Student: What is the target?

Tutor: A cyclin C-terminal domain-containing protein from Rotaria sp. Silwood1. The site is mostly helical, mixing hydrophobic patches with serines and threonines.

Student: The target sequence is: MVPNISLRQYIAELTLLDPECLQHLSSLQAAAILCLALHMRHKPPWSNTMKQTTGYTIQSFYLIMEKIFFLVAKAQVHDKWAITRKYRHVKHHSVALIELPTTLPYTDMDSDATL

The starting binder, a 73-residue minibinder, is: MSEEERLERLAARAVRRHRAGVAAFLALWEELIEDSDDEEELEPLVREAIRQEPNGPSPEAIEIWRRAIRRRR

The two are predicted to dock like this:
Amino acid sequence: MVPNISLRQYIAELTLLDPECLQHLSSLQAAAILCLALHMRHKPPWSNTMKQTTGYTIQSFYLIMEKIFFLVAKAQVHDKWAITRKYRHVKHHSVALIELPTTLPYTDMDSDATL
Amino acid sequence: MSEEERLERLAARAVRRHRAGVAAFLALWEELIEDSDDEEELEPLVREAIRQEPNGPSPEAIEIWRRAIRRRR
Repeated sequence: MVPNISLRQYIAELTLLDPECLQHLSSLQAAAILCLALHMRHKPPWSNTMKQTTGYTIQSFYLIMEKIFFLVAKAQVHDKWAITRKYRHVKHHSVALIELPTTLPYTDMDSDATL
Repeated sequence: MSEEERLERLAARAVRRHRAGVAAFLALWEELIEDSDDEEELEPLVREAIRQEPNGPSPEAIEIWRRAIRRRR
């Protein structure tokens, strides 16, 4: 199992490289990070418990998550970032090597529903 | 201290607060995932934390920060 903690830490550290992430509410940015990390692990990305408890849906932070997804994609093709090299190491379960999905969770959850 | 240096220090503080906020909410979301049975008890505390969330850095503070990190590279 690739621990979710290492993946969430990797994504969060990548957002430190992008000043545009500073414009987002911290609670929404954290939700986007978690949702993306769960989606990359093929787990339910934003449960009904999370929706009820926070009042946030994926729509609330979708654009933030999209920007973060782009940042993670850039990190995979640019081997110059120290953060990405750190998280390729087995002590962080090589989470920087996890393959990015082709779609974001909002689309996947809707399309998995036959109706 | 010059006005530019003072503004850079204020911007850096706002950035650190934003980053600390992201870390704190991420830890809170992780606890909710691990302890979903307490949803009813936790909901008002979570909603209050969201309501009390401070504003993030202004666009001006972000630009000051961006210039400062560029100079260090």

Tutor: That binder is our first template, the best design so far. Every structure and outcome here is a computed prediction, not an assay result.

Student: With asparagine in place of Leu32 and valine in place of Pro54, is the binder predicted to bind worse?

Tutor: Yes, far worse. Leu32 rests against target Met50 and Thr53, which polar asparagine only grazes. Position 54 skims the target either way, so lost hydrophobic packing is a plausible cause, though proline may also shape the loop.

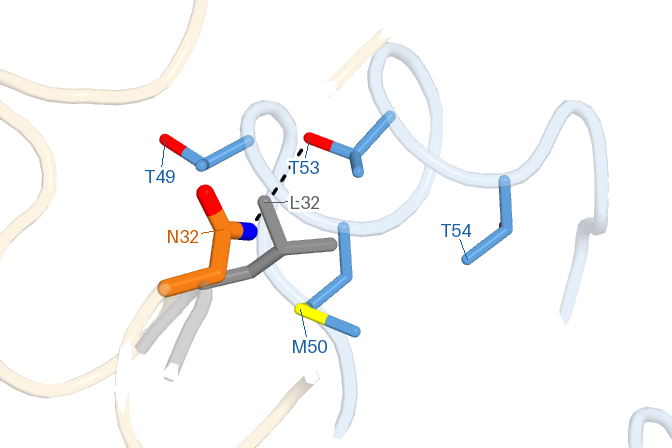
Asparagine in place of Leu32 near target Met50 and Thr53, with the old side chain gray, the new orange and target residues blue. Throughout, dashed lines are the polar contacts of just the one model drawn; the text goes by what most predictions agree on, which may be fewer bonds.

Student: What is the predicted impact of leucine in place of His18 and histidine in place of Arg47?

Tutor: Binding weakens. Leucine still meets target Leu22 but loses His18's hydrogen bonds to target His24 and Ser26. Arg47 bonds to the target backbone from Gln52 to Thr54; the shorter histidine reaches only Thr53.

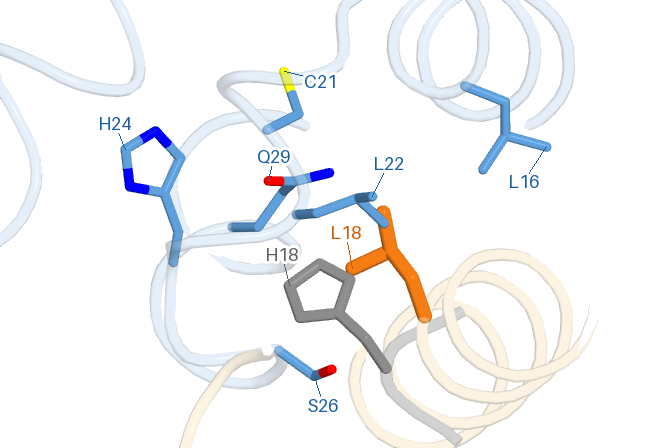
Leucine in place of His18, with target Leu22, His24 and Ser26.

Student: Is modelled binding preserved, improved or reduced with leucine in place of Val22 and glutamine in place of Ile50?

Tutor: Greatly reduced, with no reliable placement. Val22 nestles against target Ser26, Gln29 and Ala30, perhaps leaving no room for leucine. Ile50 covers target Thr54 and Tyr56, which glutamine may suit poorly.

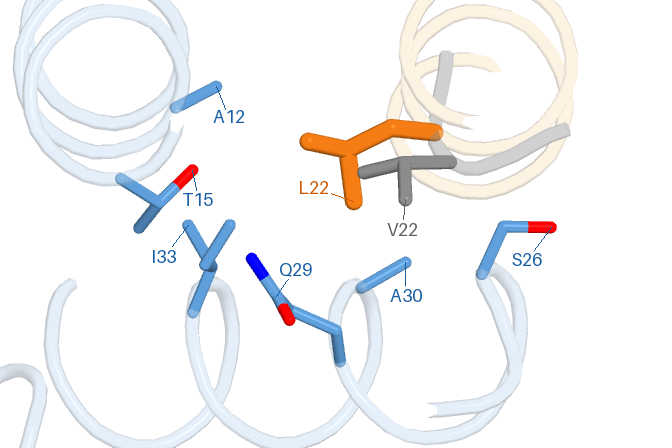
Leucine in place of Val22, with target Ser26, Gln29 and Ala30.

Student: Do aspartate in place of Glu30 and aspartate in place of Glu43 improve predicted binding?

Tutor: No, they make it far worse, and the docking becomes uncertain. Glu30 forms a salt bridge with target Arg8, and Glu43 hydrogen-bonds to target Gln52. Both swaps keep the charge but shorten the reach; either could be responsible.

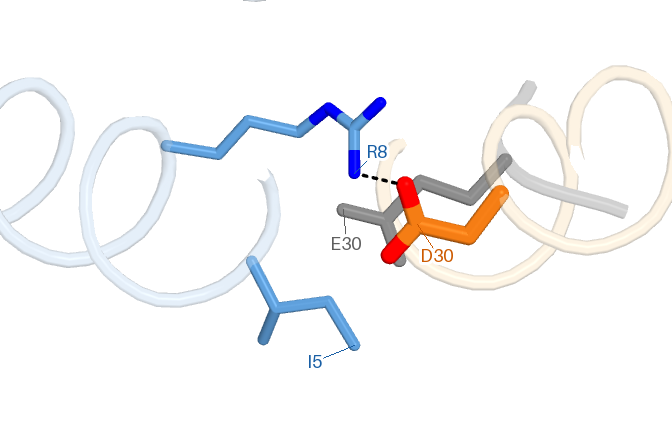
Aspartate in place of Glu30, with target Ile5 and Arg8.

Student: With isoleucine in place of Glu43 and asparagine in place of Ile50, is the binder expected to bind worse?

Tutor: Yes, far worse, without a dependable bound structure. Isoleucine's side chain cannot hydrogen-bond to target Gln52, and asparagine puts a polar group beside target Thr54 and Tyr56. Both polar replacements of Ile50 fare badly, but neither comes alone.

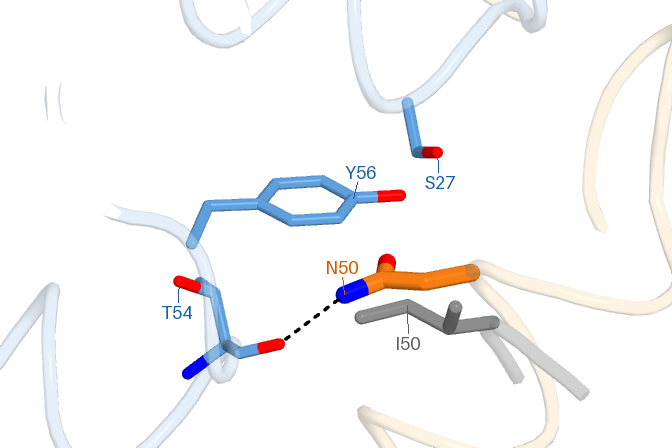
Asparagine in place of Ile50, with target Thr54 and Tyr56.

Student: Should I expect tyrosine in place of Trp29 and glutamine in place of Glu53 to change binding?

Tutor: Yes, for the better in the prediction, and this becomes the template. Like tryptophan, tyrosine lies against target Ala30, Ala31, Leu34, Met50 and Thr54 while hydrogen-bonding to Ser27's backbone. Glutamine keeps bonds to target Ser27 but lets go of Ser26. A smaller ring or a neutral side chain may fit more comfortably, though the contacts show no obvious gain.

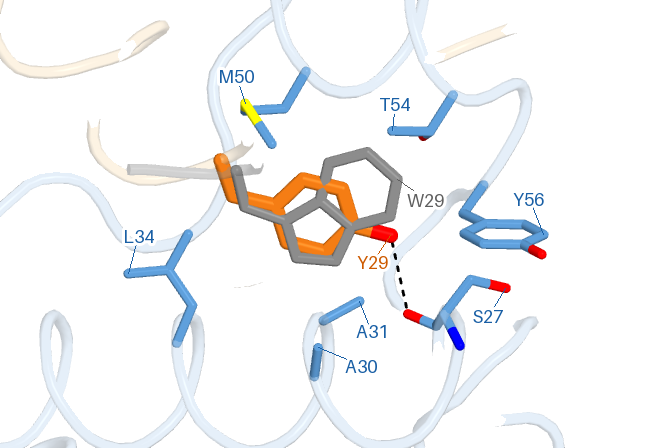
Tyrosine in place of Trp29, with target Ser27, Leu34, Met50 and Thr54.

Student: Is a variant with phenylalanine in place of Glu34 and phenylalanine in place of Gln53 predicted to bind worse than this template?

Tutor: Yes, worse. Position 34 goes from no lasting contact to brushing target Asn4. Phe53 gives up glutamine's packing on target Leu25 and hydrogen bonds to Ser27, probably the greater cost.

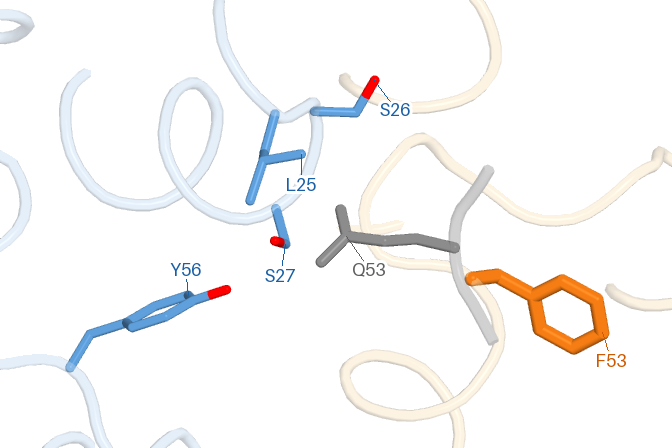
Phenylalanine in place of Gln53, with target Leu25, Ser26 and Ser27.

Student: How do lysine in place of Leu26 and valine in place of Ile33 affect predicted binding?

Tutor: It falls sharply, and no trustworthy arrangement emerges. Leu26 sits on target Ala30, Ile33 and Leu34, where burying a charge is likely costly. The binder's Ile33 also touches target Leu34, and valine may fall short.

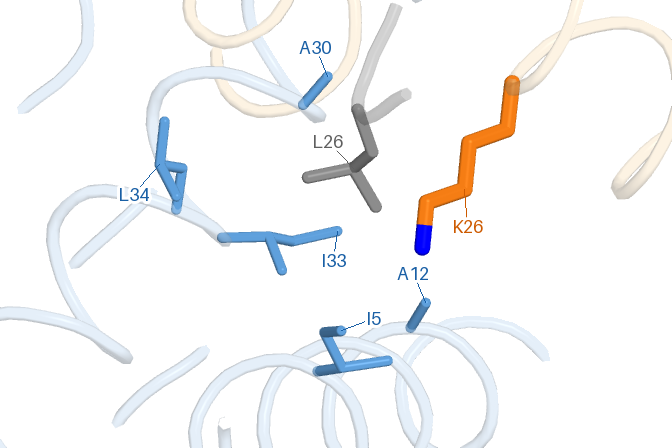
Lysine in place of Leu26, laid onto the earlier design's pose, with target Ala30, Ile33 and Leu34.

Student: With histidine in place of Arg19 and leucine in place of Ile69, is modelled binding preserved, improved or reduced?

Tutor: Improved, and both swaps join the template. Arg19 packs only against target Leu16; histidine adds Ala12 and Glu13. Leu69 keeps isoleucine's contact with target Pro19 and adds Leu17. The binder's Trp65 also gains a hydrogen bond to target Leu16's backbone. Together these suggest a closer fit along this edge.

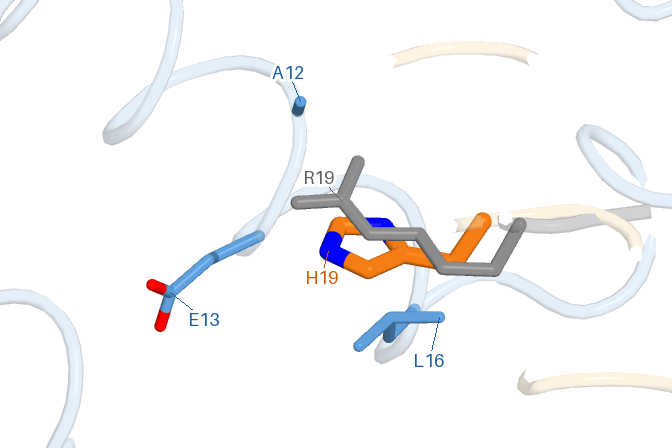
Histidine in place of Arg19, with target Ala12, Glu13 and Leu16.

Student: Do isoleucine in place of Val46 and phenylalanine in place of Pro57 improve predicted binding?

Tutor: No, they make it much worse. Val46 touches target Thr53 and Pro57 skims target Leu22, but neither larger replacement holds a contact. The binder shifts, and its His18 loses the bonds to target His24 and Ser26.

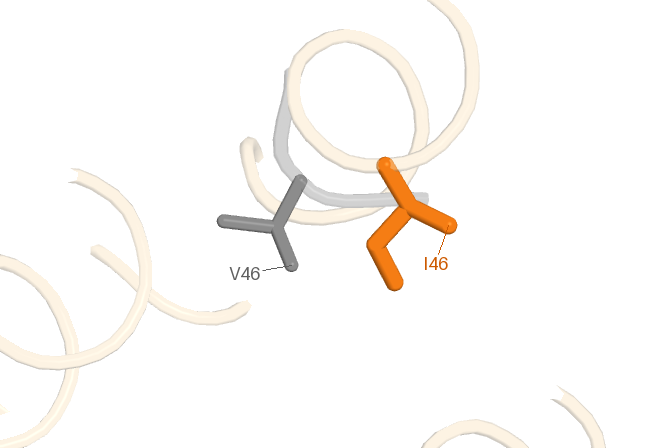
Isoleucine in place of Val46, with the old binder laid onto the new pose.

Student: Will isoleucine in place of Leu26 and methionine in place of Leu32 worsen modelled binding?

Tutor: Yes, greatly. Isoleucine, branching nearer the backbone, loses target Leu34, while methionine keeps leucine's partners, target Met50 and Thr53. The binder's His18 again loses its usual bonds. Shape seems to matter beyond hydrophobicity.

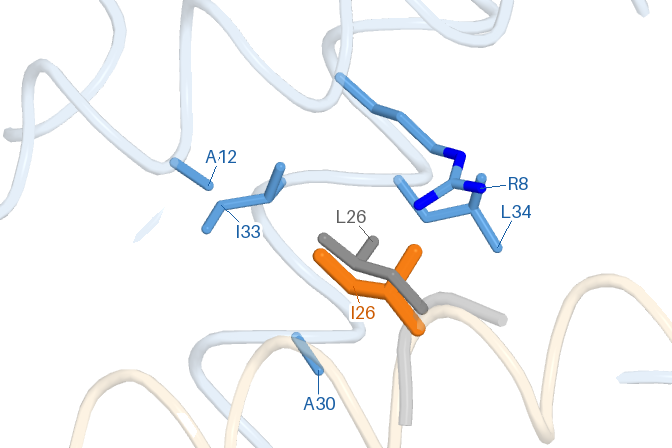
Isoleucine in place of Leu26, with target Ala30, Ile33 and Leu34.

Student: Should I expect tryptophan in place of Val15 and tyrosine in place of Pro57 to leave binding intact?

Tutor: No, predicted binding is far worse. Tryptophan extends valine's contact with target Leu22 to Leu16 and Pro19, and tyrosine gains packing and a backbone bond with that same Leu22. But the binder's His19 loses target Ala12 and Glu13, so the added bulk may disturb the neighboring fit.

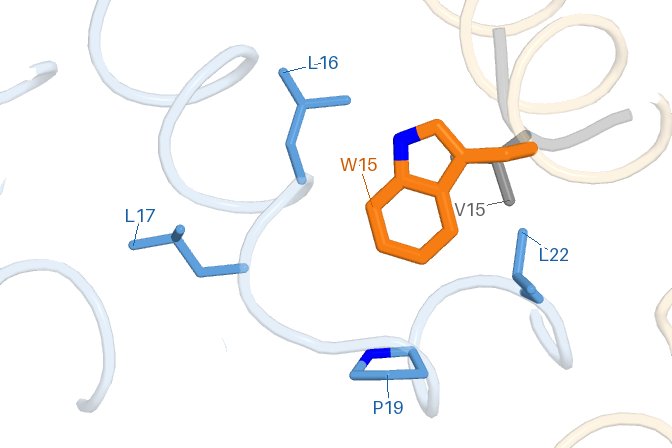
Tryptophan in place of Val15, with target Leu16, Pro19 and Leu22.

Student: Are aspartate in place of Glu30 and glutamine in place of Glu39 predicted to weaken binding?

Tutor: No, it is comparable, and the template stays. Aspartate loses target Ile5 but keeps the Arg8 salt bridge. Glutamine still touches target Thr49, without the hydrogen bond. This hints that the earlier aspartate pair suffered from Asp43 or the combination, although the template differed then.

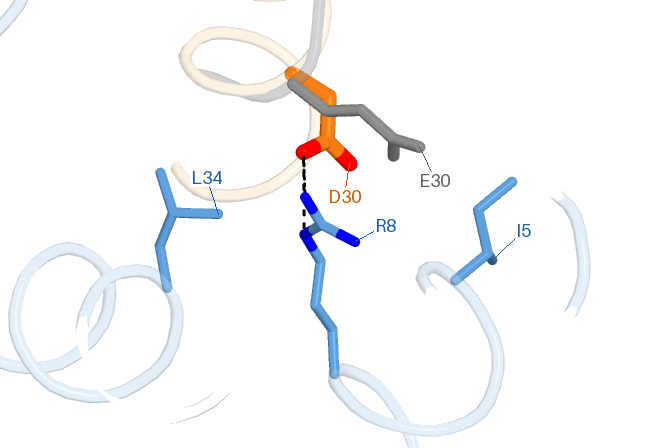
Aspartate in place of Glu30, with target Ile5, Arg8 and Leu34.

Student: What is the predicted impact of serine in place of Gln53 and arginine in place of Pro54?

Tutor: Binding strength decreases. Serine seems too short to keep glutamine's hydrogen bonds to target Ser27. Arginine, like proline, only brushes target Leu25, offering little in return.

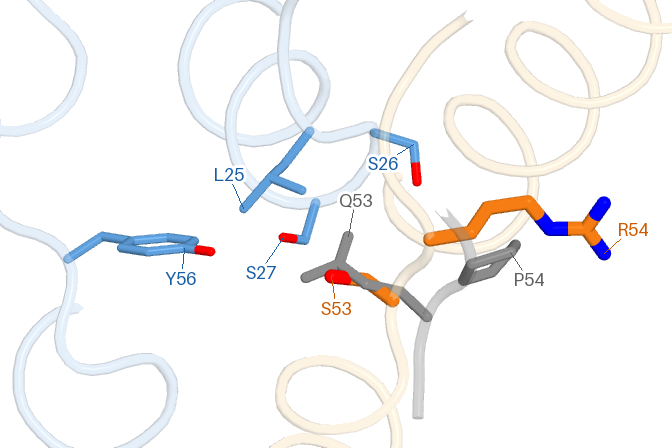
Serine in place of Gln53 and arginine in place of Pro54, with target Leu25, Ser26 and Ser27.

Student: Is modelled binding preserved, improved or reduced with asparagine in place of His18 and arginine in place of His19?

Tutor: Sharply reduced. Asparagine bonds to target Gln29 instead of His24 and Ser26. Arginine keeps target Leu16 but gives up Ala12 and Glu13, and the binder's Arg66 loses its salt bridge with target Glu20.

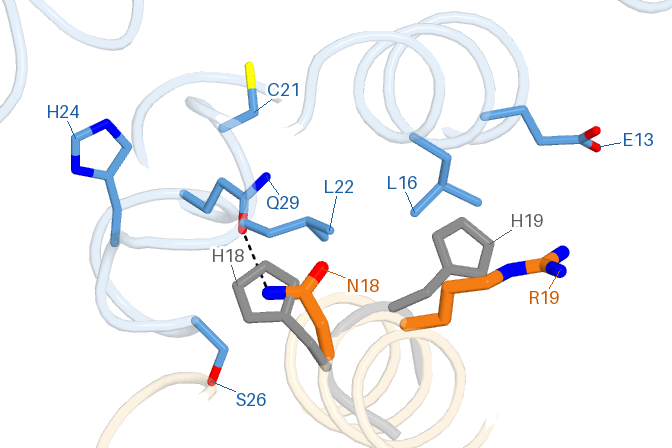
Asparagine in place of His18 and arginine in place of His19, with target Glu13, Leu16, His24 and Gln29.

Student: Do histidine in place of Phe25 and methionine in place of Leu32 improve predicted binding?

Tutor: No, it is far worse. Phe25 spans target Ser26 and Ser27; histidine keeps only Ser27, and the binder shifts. Methionine again retains target Met50 and Thr53, yet both designs carrying it fare badly, so it remains a suspect.

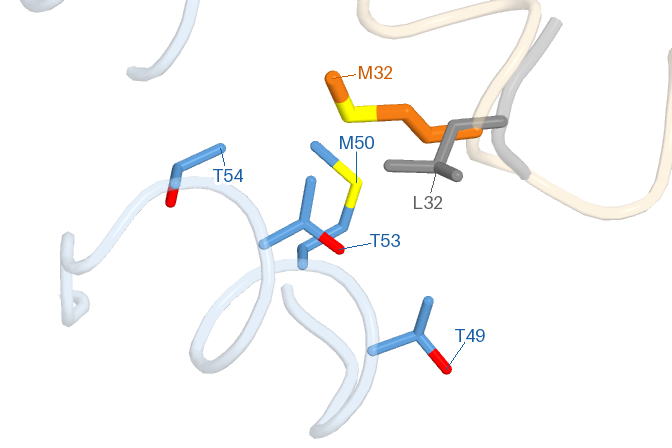
Methionine in place of Leu32, with target Met50 and Thr53.

Student: Which design is best overall?

Tutor: The one carrying His19, Tyr29, Gln53 and Leu69. It is predicted to bind far better than the start, with a confidently modelled interface.

Its sequence is: MSEEERLERLAARAVRRHHAGVAAFLALYEELIEDSDDEEELEPLVREAIRQQPNGPSPEAIEIWRRALRRRR

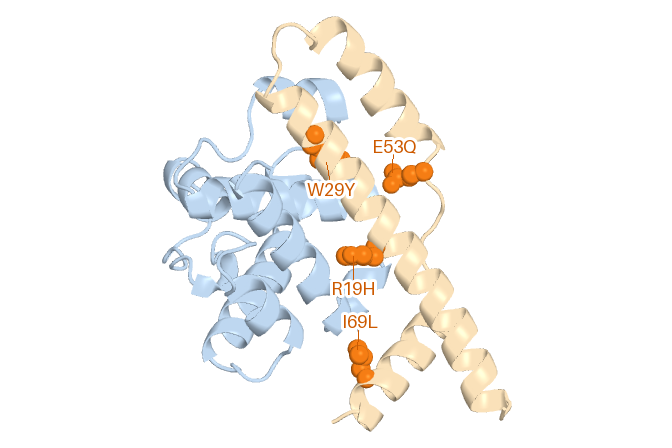
The whole final complex, with the target pale blue, the binder pale orange and side chains that differ from the start as orange spheres.

Student: What does this target want from a binder?

Tutor: Paired swaps leave individual credit uncertain, but the predictions favor a closely fitted first helix. Its small Val22, aromatic Phe25 and Tyr29, and hydrophobic Leu26, Leu32 and Ile33 cover the target from Ser26 to Leu34 and around Met50. The binder's Ile50 extends that cover to target Thr54, while His19 and Leu69 meet the edge around target Leu16 and Leu17.

They also favor polar groups with the right reach: His18 for the target backbone at His24 and Ser26, Gln53 for target Ser27, Arg47 for the target backbone at Gln52 and Thr53, and an acid of either length at 30 for target Arg8. They disfavor polar or charged replacements in the hydrophobic core, extra bulk at binder positions 15, 22, 46 and 57, and swaps that pull His18 from its partners.